Side-chain choices in a minibinder against a LytTR-type domain

The binder covers a surface of strands and an adjoining loop on the HTH LytTR-type domain-containing protein of Halalkalibacterium halodurans. Proline, valine and leucine side chains form a nonpolar patch there, with lysine and arginine nearby. All structures and binding effects described here are computed, and none has been measured.

Target sequence: MKIPAVDSKGNVTLIDHEDILYIVTKIEKVYIHTADEACTPVRTLKEFESLLAQYGFERLDKSNVTNIGQIKYFDRRRRVAYFDKDKKGKWVGVSRRNMQKIRDQWFY

Starting binder, 94 residues: MKKEVKKFIEAVKKLKSSGQFQMLKEIVALAYLKYYRKKYSEKEAERKMRNFVKKVKDKKAFLKFLEELAKKNEKLLEEFAERYPPIVIEEVLQ

Predicted complex (target, then binder):
């Protein structure tokens, strides 16, 4: 699925859902995060939750909708999911009630 | 009516699925936002983009909006049509 958004250079682009790590709200704005970019879409977080559920995206807290298949490491104590094995890159928070959504697949 | 505007309107008429419509609508909404950021504050530009999204609920409303825009400010519609070239529209149609 292709998703229209404005990239970091201000250009309108189409993002493949396979390249999405997570979608987040910050200060009432929605951002689509890929490995290299944060892009601004038209849709809301709630709309993305419904739209992308079929592709293995899950809401992991109030502020994110995350591509579960892209998680590379999960810190259970801090409840933080990373998208790189080195834990140096992008990350999302996971609320206690949502930890069950990722319990069976991941790594430390 | 300019050639590029006519091509853009014909592409909208050819949209067959709700997914193609939604994608093109969102592309136009983002182009609308980018255009208004040049003239207004970010808050006002976003409000204008959101008003477009609310007003244009289906293909019929979209075509009506484009026809009205062509009458009131054809140059703005020409900029939309040129900025989002037929290749992007063809991807939506395929």
């Amino acid at each position: 699925m292709k998703i229209p958004a404005v990239d970091s250079k201000g250009n309108v682009t189409l993002i493949d859902h396979e390249d999405i790590l997570y979608i987040v709200t910050k200060i009432e704005k929605v951002y689509i995060h890929t490995a290299d970019e944060a892009c601004t879409p038209v849709r809301t977080l709630k709309e993305f939750e419904s739209l992308l559920a079929q592709y293995g995206f899950e809401r992991l807290d109030k502020s994110n909708v995350t591509n579960i298949g892209q998680i590379k490491y999960f810190d259970r104590r801090r409840r933080v999911a990373y998208f790189d094995k080195d834990k140096k890159g992008k990350w999302v928070g996971v609320s206690r009630r949502n930890m069950q959504k990722i319990r069976d697949q991941w790594f430390y | 009516m300019k050639k590029e505007v006519k091509k853009f309107i014909e592409a909208v008429k050819k949209l067959k699925s709700s997914g193609q419509f939604q994608m093109l609508k969102e592309i136009v909404a983002l182009a609308y936002l980018k255009y208004y950021r040049k003239k207004y504050s970010e808050k006002e530009a976003e409000r204008k983009m959101r008003n477009f999204v609310k007003k244009v609920k289906d293909k019929k409303a979209f075509l009506k909006f484009l026809e009205e825009l062509a009458k009131k400010n054809e140059k703005l519609l020409e900029e939309f049509a040129e900025r989002y070239p037929p290749i992007v529209i063809e991807e939506v149609l395929q």

The binder meets this surface mainly through helix 2, with further contacts from helices 3 and 5. Each trial makes one or more replacements in the running best, initially the starting design, and is compared with it. Residues belong to the binder unless marked as the target's.

1. The replacement p.Met23Tyr alters a helix 2 methionine that rests against target Lys2 and Leu14. The variant ranks worse and is set aside. Tyr23 touches target Pro4 and Leu14, and its rigid, bulky ring may fit this site less well than an aliphatic chain.

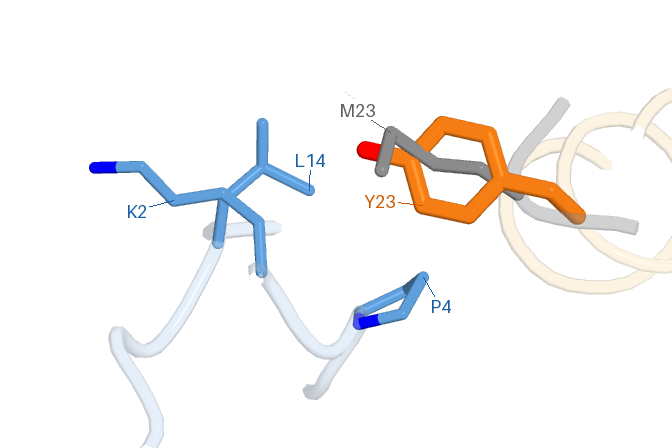
Close-up of p.Met23Tyr, with the old side chain gray, the new one orange, and target Lys2, Pro4 and Leu14 blue. Each close-up shows one of several predicted models, with close polar atoms joined by dashes; some don't hold up in repeat predictions, and the text doesn't count them.

2. This trial combines p.Met23Leu, p.Leu30Val and p.Glu42Asp. Met23 touches target Lys2 and Leu14; Leu30, also on helix 2, nestles among target Pro4, Ala5, Val6, Val12 and Val42; and Glu42 on helix 3 forms a salt bridge with target Lys29. The variant is predicted to bind more weakly. Leu23 shifts to target Pro4, while Val30 and Asp42 keep their partners. Valine may fill the patch less fully, though its effect is not isolated.

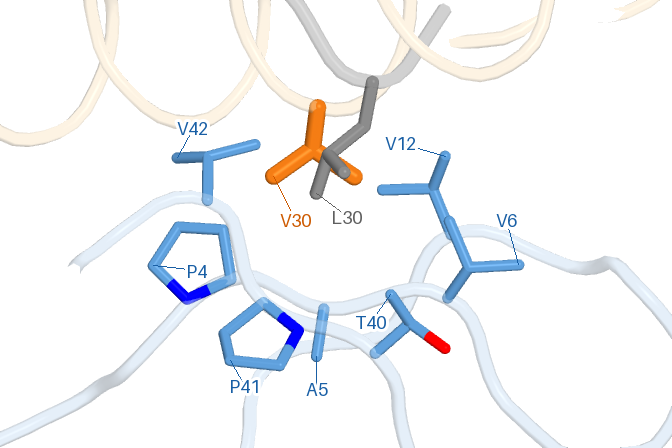
The p.Leu30Val site among target Pro4, Ala5, Val6, Val12 and Val42.

3. On helix 2, p.Glu26Lys reverses the charge of a residue that lies against target Pro4, Val42 and Arg43 and forms a salt bridge with that arginine. The design ranks far lower. It cannot be placed reliably on the target, probably because attraction to the arginine becomes repulsion.

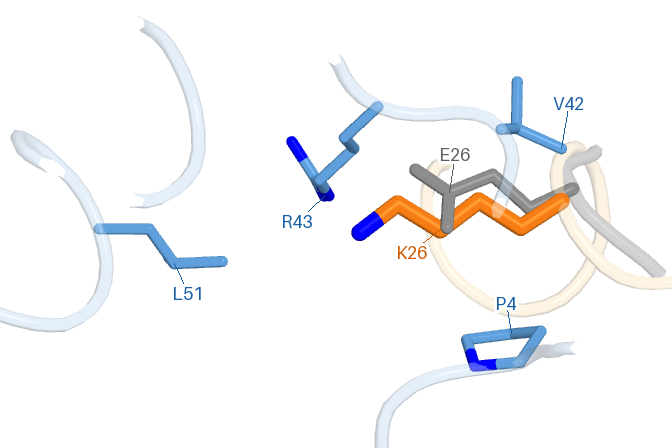
The p.Glu26Lys variant laid onto the earlier design's pose, near target Pro4, Val42 and Arg43.

4. With p.Arg50Val, helix 3 exchanges an arginine that hydrogen-bonds to the backbone of target Val42. The modelled interface deteriorates sharply, and no dependable binding arrangement emerges. Valine's side chain cannot make that bond, but its lack of charge or its low preference for helices could equally be responsible.

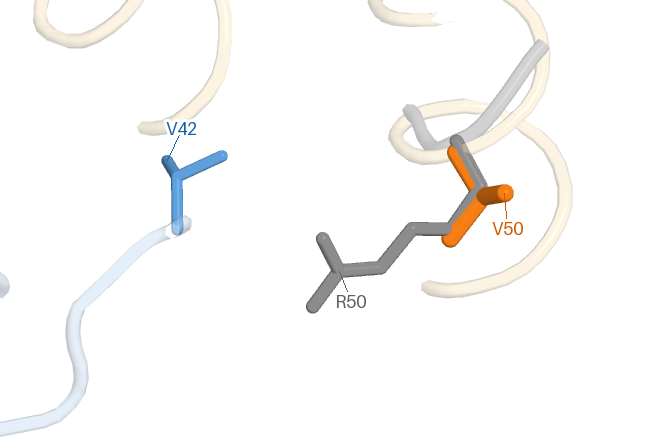
The p.Arg50Val site beside target Val42.

5. Tryptophans enter through p.Glu26Trp, p.Glu42Trp and p.Tyr84Trp. The glutamates pair with target Arg43 and Lys29 respectively, and Tyr84 on helix 5 leans on target Val12. This variant ranks far worse, with its position on the target uncertain. Losing both acids while adding bulk is a plausible cause.

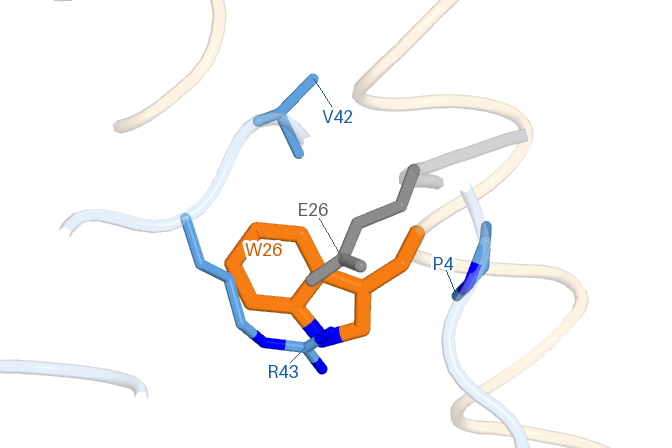
The p.Glu26Trp site with target Pro4, Val42 and Arg43.

6. Here p.Gln22Glu and p.Ile27Phe on helix 2 accompany p.Glu78Arg on helix 5. Gln22 contacts target Arg43, Ile27 contacts target Pro4 and Leu14, and Glu78 has no regular partner. Predicted binding weakens. Glu22 only grazes the arginine, Phe27 adds target Val12, and Arg78 stays uninvolved. The ring may crowd the patch despite its wider reach, or the looser contact at position 22 may matter.

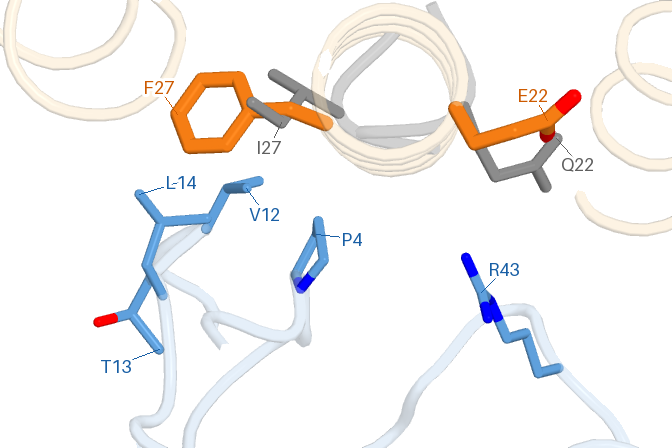
The p.Ile27Phe and p.Gln22Glu sites with target Pro4, Val12, Leu14 and Arg43.

7. The replacement p.Ile89Ala trims a helix 5 residue that has no lasting contact with the target. The design ranks better and becomes the running best. Ala89 makes no lasting contact either, and Lys34 loses its hydrogen bond to the backbone of target Gly10. The contacts do not explain the gain.

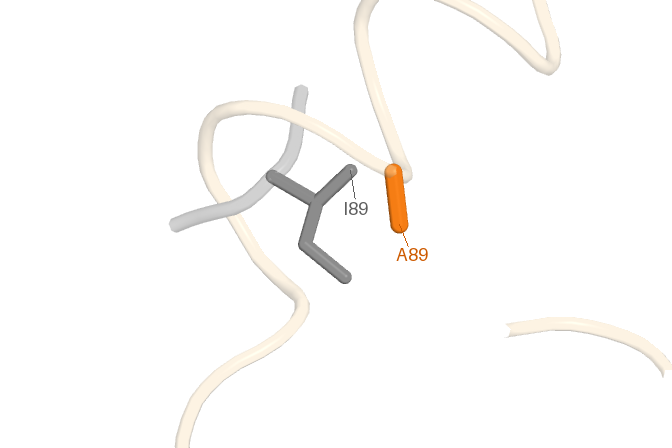
The p.Ile89Ala site, with no target residue close enough to draw.

8. The next variant carries p.Gln22Asp, p.Glu42Trp and p.Ile87Val. Gln22 meets target Arg43, Glu42 pairs with target Lys29, and Ile87 on helix 5 brushes target Leu14. The combination ranks lower. Asp22 and Val87 fall out of contact, and Trp42 lies against the lysine without an opposing charge. Any of these losses could contribute.

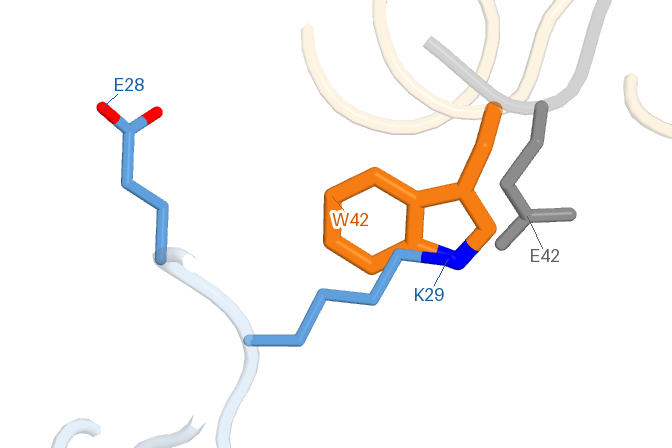
The p.Glu42Trp site beside target Glu28 and Lys29.

9. This trial joins p.Lys34Val on helix 2, p.Ser41Gly in a loop and p.Met49Lys on helix 3. Of the old residues, only Lys34 steadily touches the target, at its Gly10. The modelled interface improves, and all three replacements are carried forward. Val34 settles against target Val6, and Lys49 skims target Pro41. The new nonpolar contact may help, although the credit cannot be divided. Arg50 loses its hydrogen bond to target Val42, so that bond appears dispensable here.

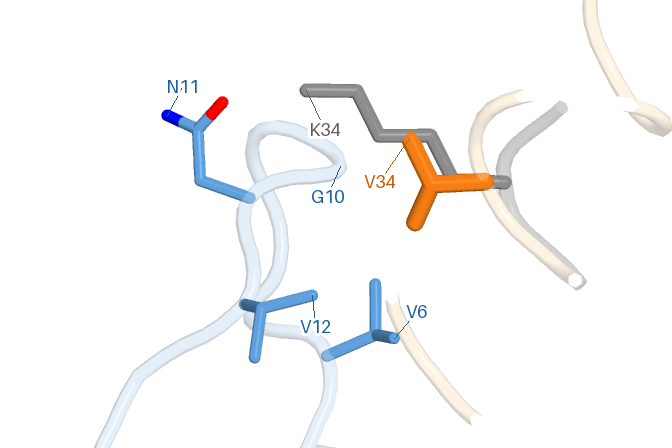
The p.Lys34Val site with target Val6, Gly10, Asn11 and Val12.

10. The replacements are p.Ile27Phe, p.Leu30Gln and p.Glu91Asp. Ile27 and Leu30 cover the nonpolar patch around target Pro4, while Glu91 on helix 5 lies along target Lys2 and Leu14. The design ranks far worse and yields no trustworthy complex. One likely cost is burying glutamine's polar amide among nonpolar side chains.

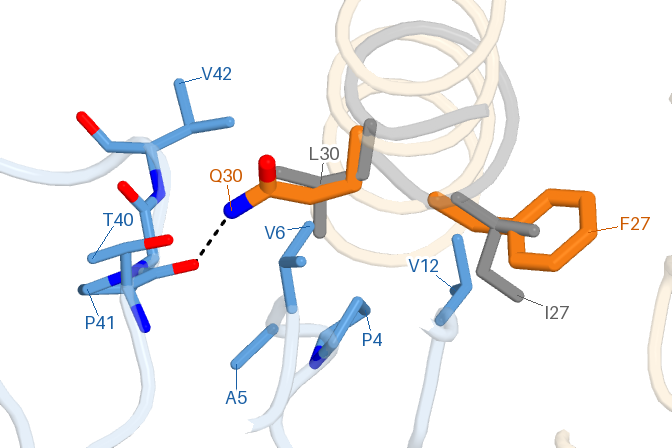
The p.Leu30Gln and p.Ile27Phe sites with target Pro4, Val6, Val12 and Val42.

11. In p.Ile27Val, p.Leu30Ile and p.Arg83Ser, the same two patch-covering residues change along with a helix 5 arginine that lightly touches target Asn11. Binding is predicted to be much weaker, and the binder's placement is unresolved. Valine and isoleucine are both nonpolar, which suggests that size and branching matter too, although losing the arginine may contribute.

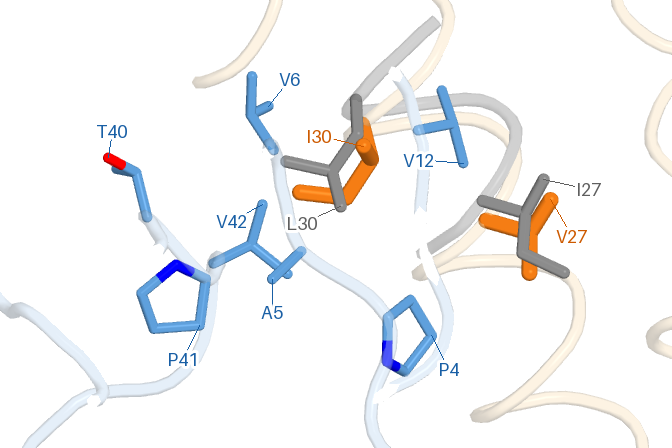
The p.Leu30Ile and p.Ile27Val sites with target Pro4, Val6, Val12 and Val42.

12. The replacement p.Glu26Lys is now made in the current running best, where Glu26 still touches target Pro4 and Val42 and pairs with target Arg43. It ranks far lower, again without a reliable docking position. The same result in two backgrounds supports the inference that a positive charge is unwelcome beside that arginine.

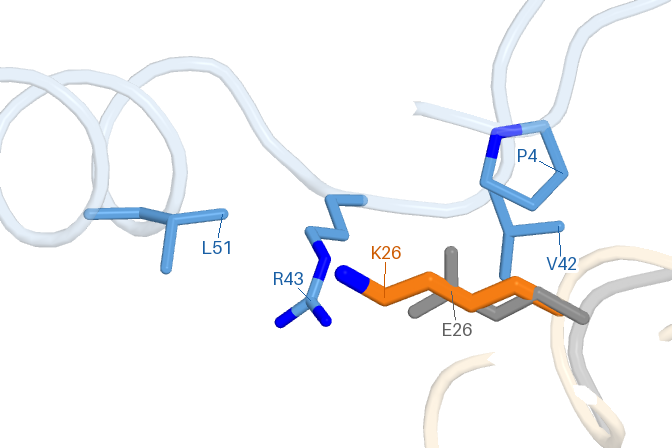
The p.Glu26Lys variant superimposed on the earlier design's pose, with target Pro4, Val42 and Arg43.

13. Helix 2 receives p.Ala29Asp and p.Arg37Leu, and helix 3 receives p.Glu46Leu. The old residues make glancing contact with target Val42, Val6 and Lys29 respectively. The modelled interface deteriorates greatly, leaving no new contacts that can be trusted. A charge beside nonpolar target Val42 could be costly, as could removing an acid near target Lys29.

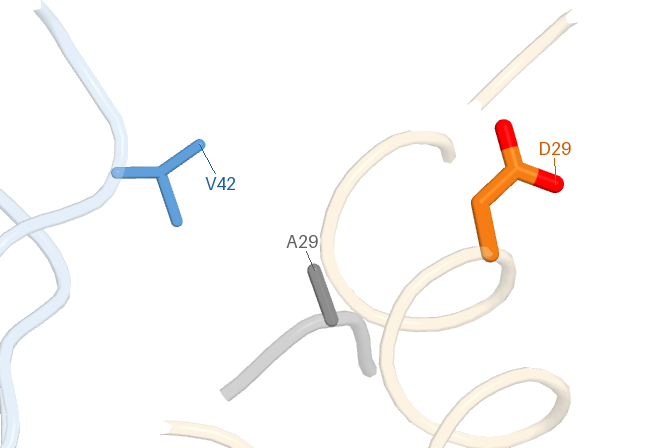
The p.Ala29Asp site beside target Val42, with the variant laid onto the earlier design's pose.

14. This trial brings together p.Lys6Arg on helix 1, p.Leu33Gln on helix 2 and p.Glu91Asn. Lys6 and Leu33 have no consistent target partners, whereas Glu91 touches target Lys2 and Leu14. Predicted to bind more tightly, the variant becomes the running best. Arg6 remains out of contact, Gln33 grazes target Val6, and Asn91 retains only target Leu14. These small shifts offer no clear explanation.

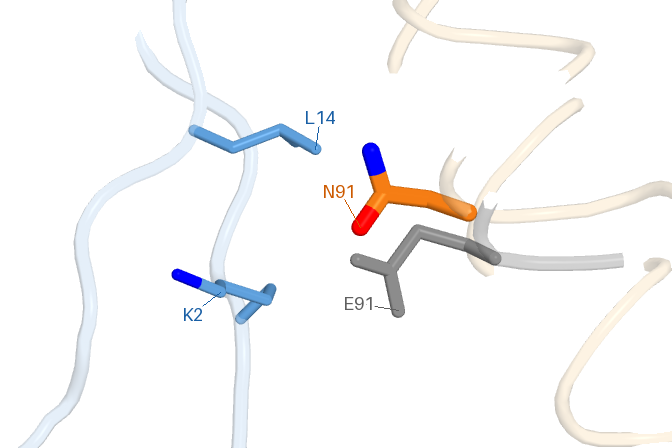
The p.Glu91Asn site with target Lys2 and Leu14.

15. Three lysines without steady target contacts, on helices 1, 2 and 3, change through p.Lys7Arg, p.Lys38Arg and p.Lys43Glu. The ranking is about the same, so the running best stays. Only Arg38 reaches the target, brushing its Gly10 and Asn11. These positions are probably too peripheral for such changes to matter much.

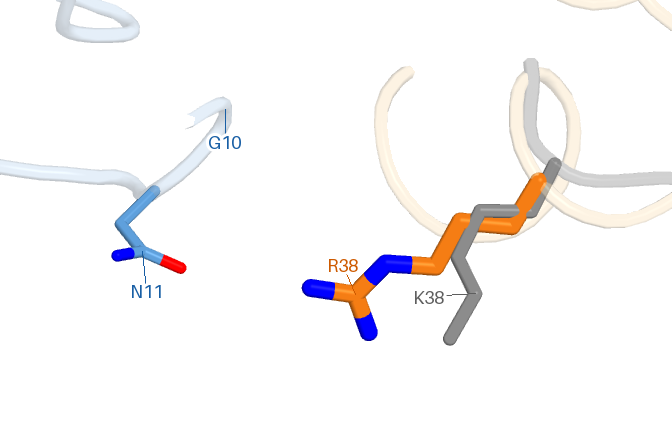
The p.Lys38Arg site near target Gly10 and Asn11.

16. The replacements p.Gln22Glu, p.Tyr84Asn and p.Asn91Asp come together. Gln22 now just reaches target Arg43, Tyr84 rests on target Val12, and Asn91 rests on target Leu14. The design ranks worse. Glu22 loses contact, Asn84 scarcely meets the valine, and Asp91 stays against the leucine. Reduced cover of target Val12 is one possible cause, and a charge beside target Leu14 is another.

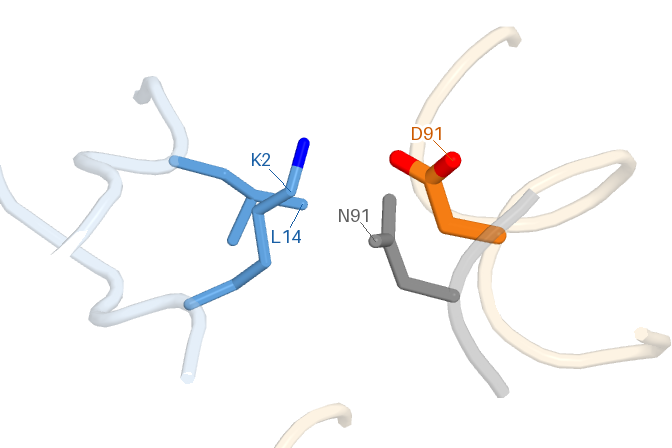
The p.Asn91Asp site with target Lys2 and Leu14.

17. Here p.Met23Leu is combined with p.Lys43Glu and, on helix 5, p.Val88Ala. Met23 at this stage touches target Lys2, and the other two lack regular partners. Predicted binding is essentially unchanged, and the replacements are not kept. Leu23 moves to target Pro4, while Glu43 and Ala88 stay off the interface. Leucine seems to trade one contact for a comparable one, hinting that the loss in trial 2 comes from its companions.

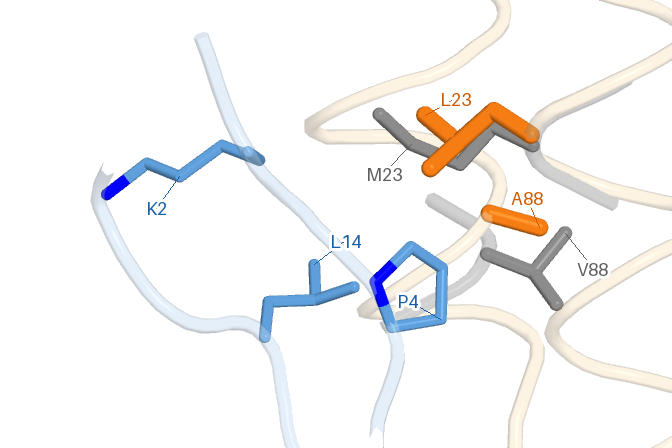
The p.Met23Leu and p.Val88Ala sites with target Lys2, Pro4 and Leu14.

18. Side chains shorten through p.Glu26Asp, p.Ile27Val and p.Glu42Ala. Glu26 and Glu42 pair with target Arg43 and Lys29, and Ile27 spans target Pro4 and Leu14. The variant ranks lower. Asp26 keeps the salt bridge but no longer lies along the arginine, Val27 loses target Leu14, and Ala42 has no partner. Reduced packing and the missing bridge to target Lys29 may both contribute.

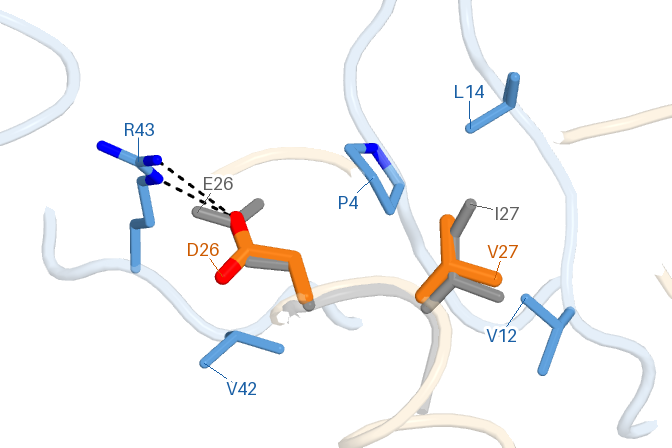
The p.Glu26Asp and p.Ile27Val sites with target Pro4, Leu14, Val42 and Arg43.

19. The replacement p.Asp58Asn neutralizes a loop residue with no persistent target contact. The design ranks about level with the running best, which is retained. Asn58 also stays clear of the target, so this charge probably matters little to the interface.

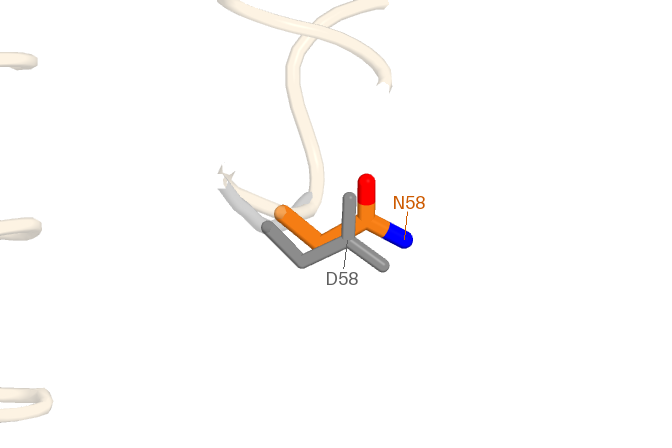
The p.Asp58Asn site, with no target residue near enough to show.

The overall best is the design from trial 14, which ranks far better than the start and has a confidently predicted interface. It carries p.Lys6Arg, p.Leu33Gln, p.Lys34Val, p.Ser41Gly, p.Met49Lys, p.Ile89Ala and p.Glu91Asn.

Final binder: MKKEVRKFIEAVKKLKSSGQFQMLKEIVALAYQVYYRKKYGEKEAERKKRNFVKKVKDKKAFLKFLEELAKKNEKLLEEFAERYPPIVAENVLQ

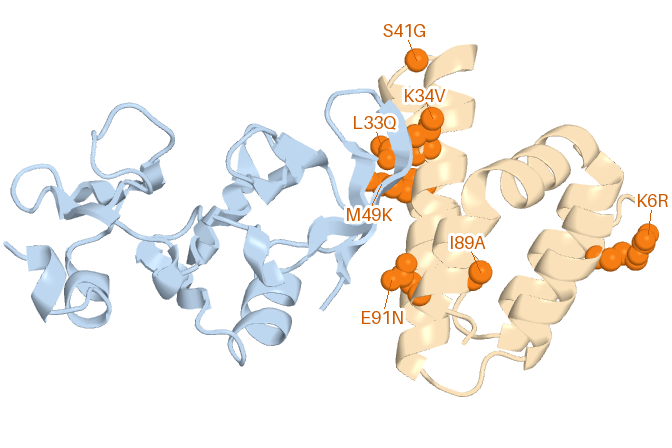
The whole final complex, with the target pale blue, the binder pale orange, and side chains that differ from the start as orange spheres.

The predictions favor a closely fitted aliphatic face on helix 2: Leu30 at the centre of the nonpolar patch, Ile27 across target Pro4 and Leu14, and methionine or perhaps leucine at position 23. Every variant that alters position 27 or 30 ranks lower, though always with other replacements present. In the best design, Val34 extends this face to target Val6. Helix 5 adds Tyr84 against target Val12, Ile87 and Asn91 against target Leu14, and a hydrogen bond from Arg83 to target Asn11.

Around the patch, the predictions favor acids facing the target's basic residues, with Glu26 at target Arg43 and, on less direct evidence, Glu42 at target Lys29. They also prefer alanine to isoleucine at position 89, for reasons the contacts do not reveal. The clearest choices to avoid are lysine at position 26, valine in place of Arg50 and tyrosine at position 23. The combined trials further caution against a polar, smaller or differently branched residue at position 30, a larger or smaller one at position 27, and an acid at position 22.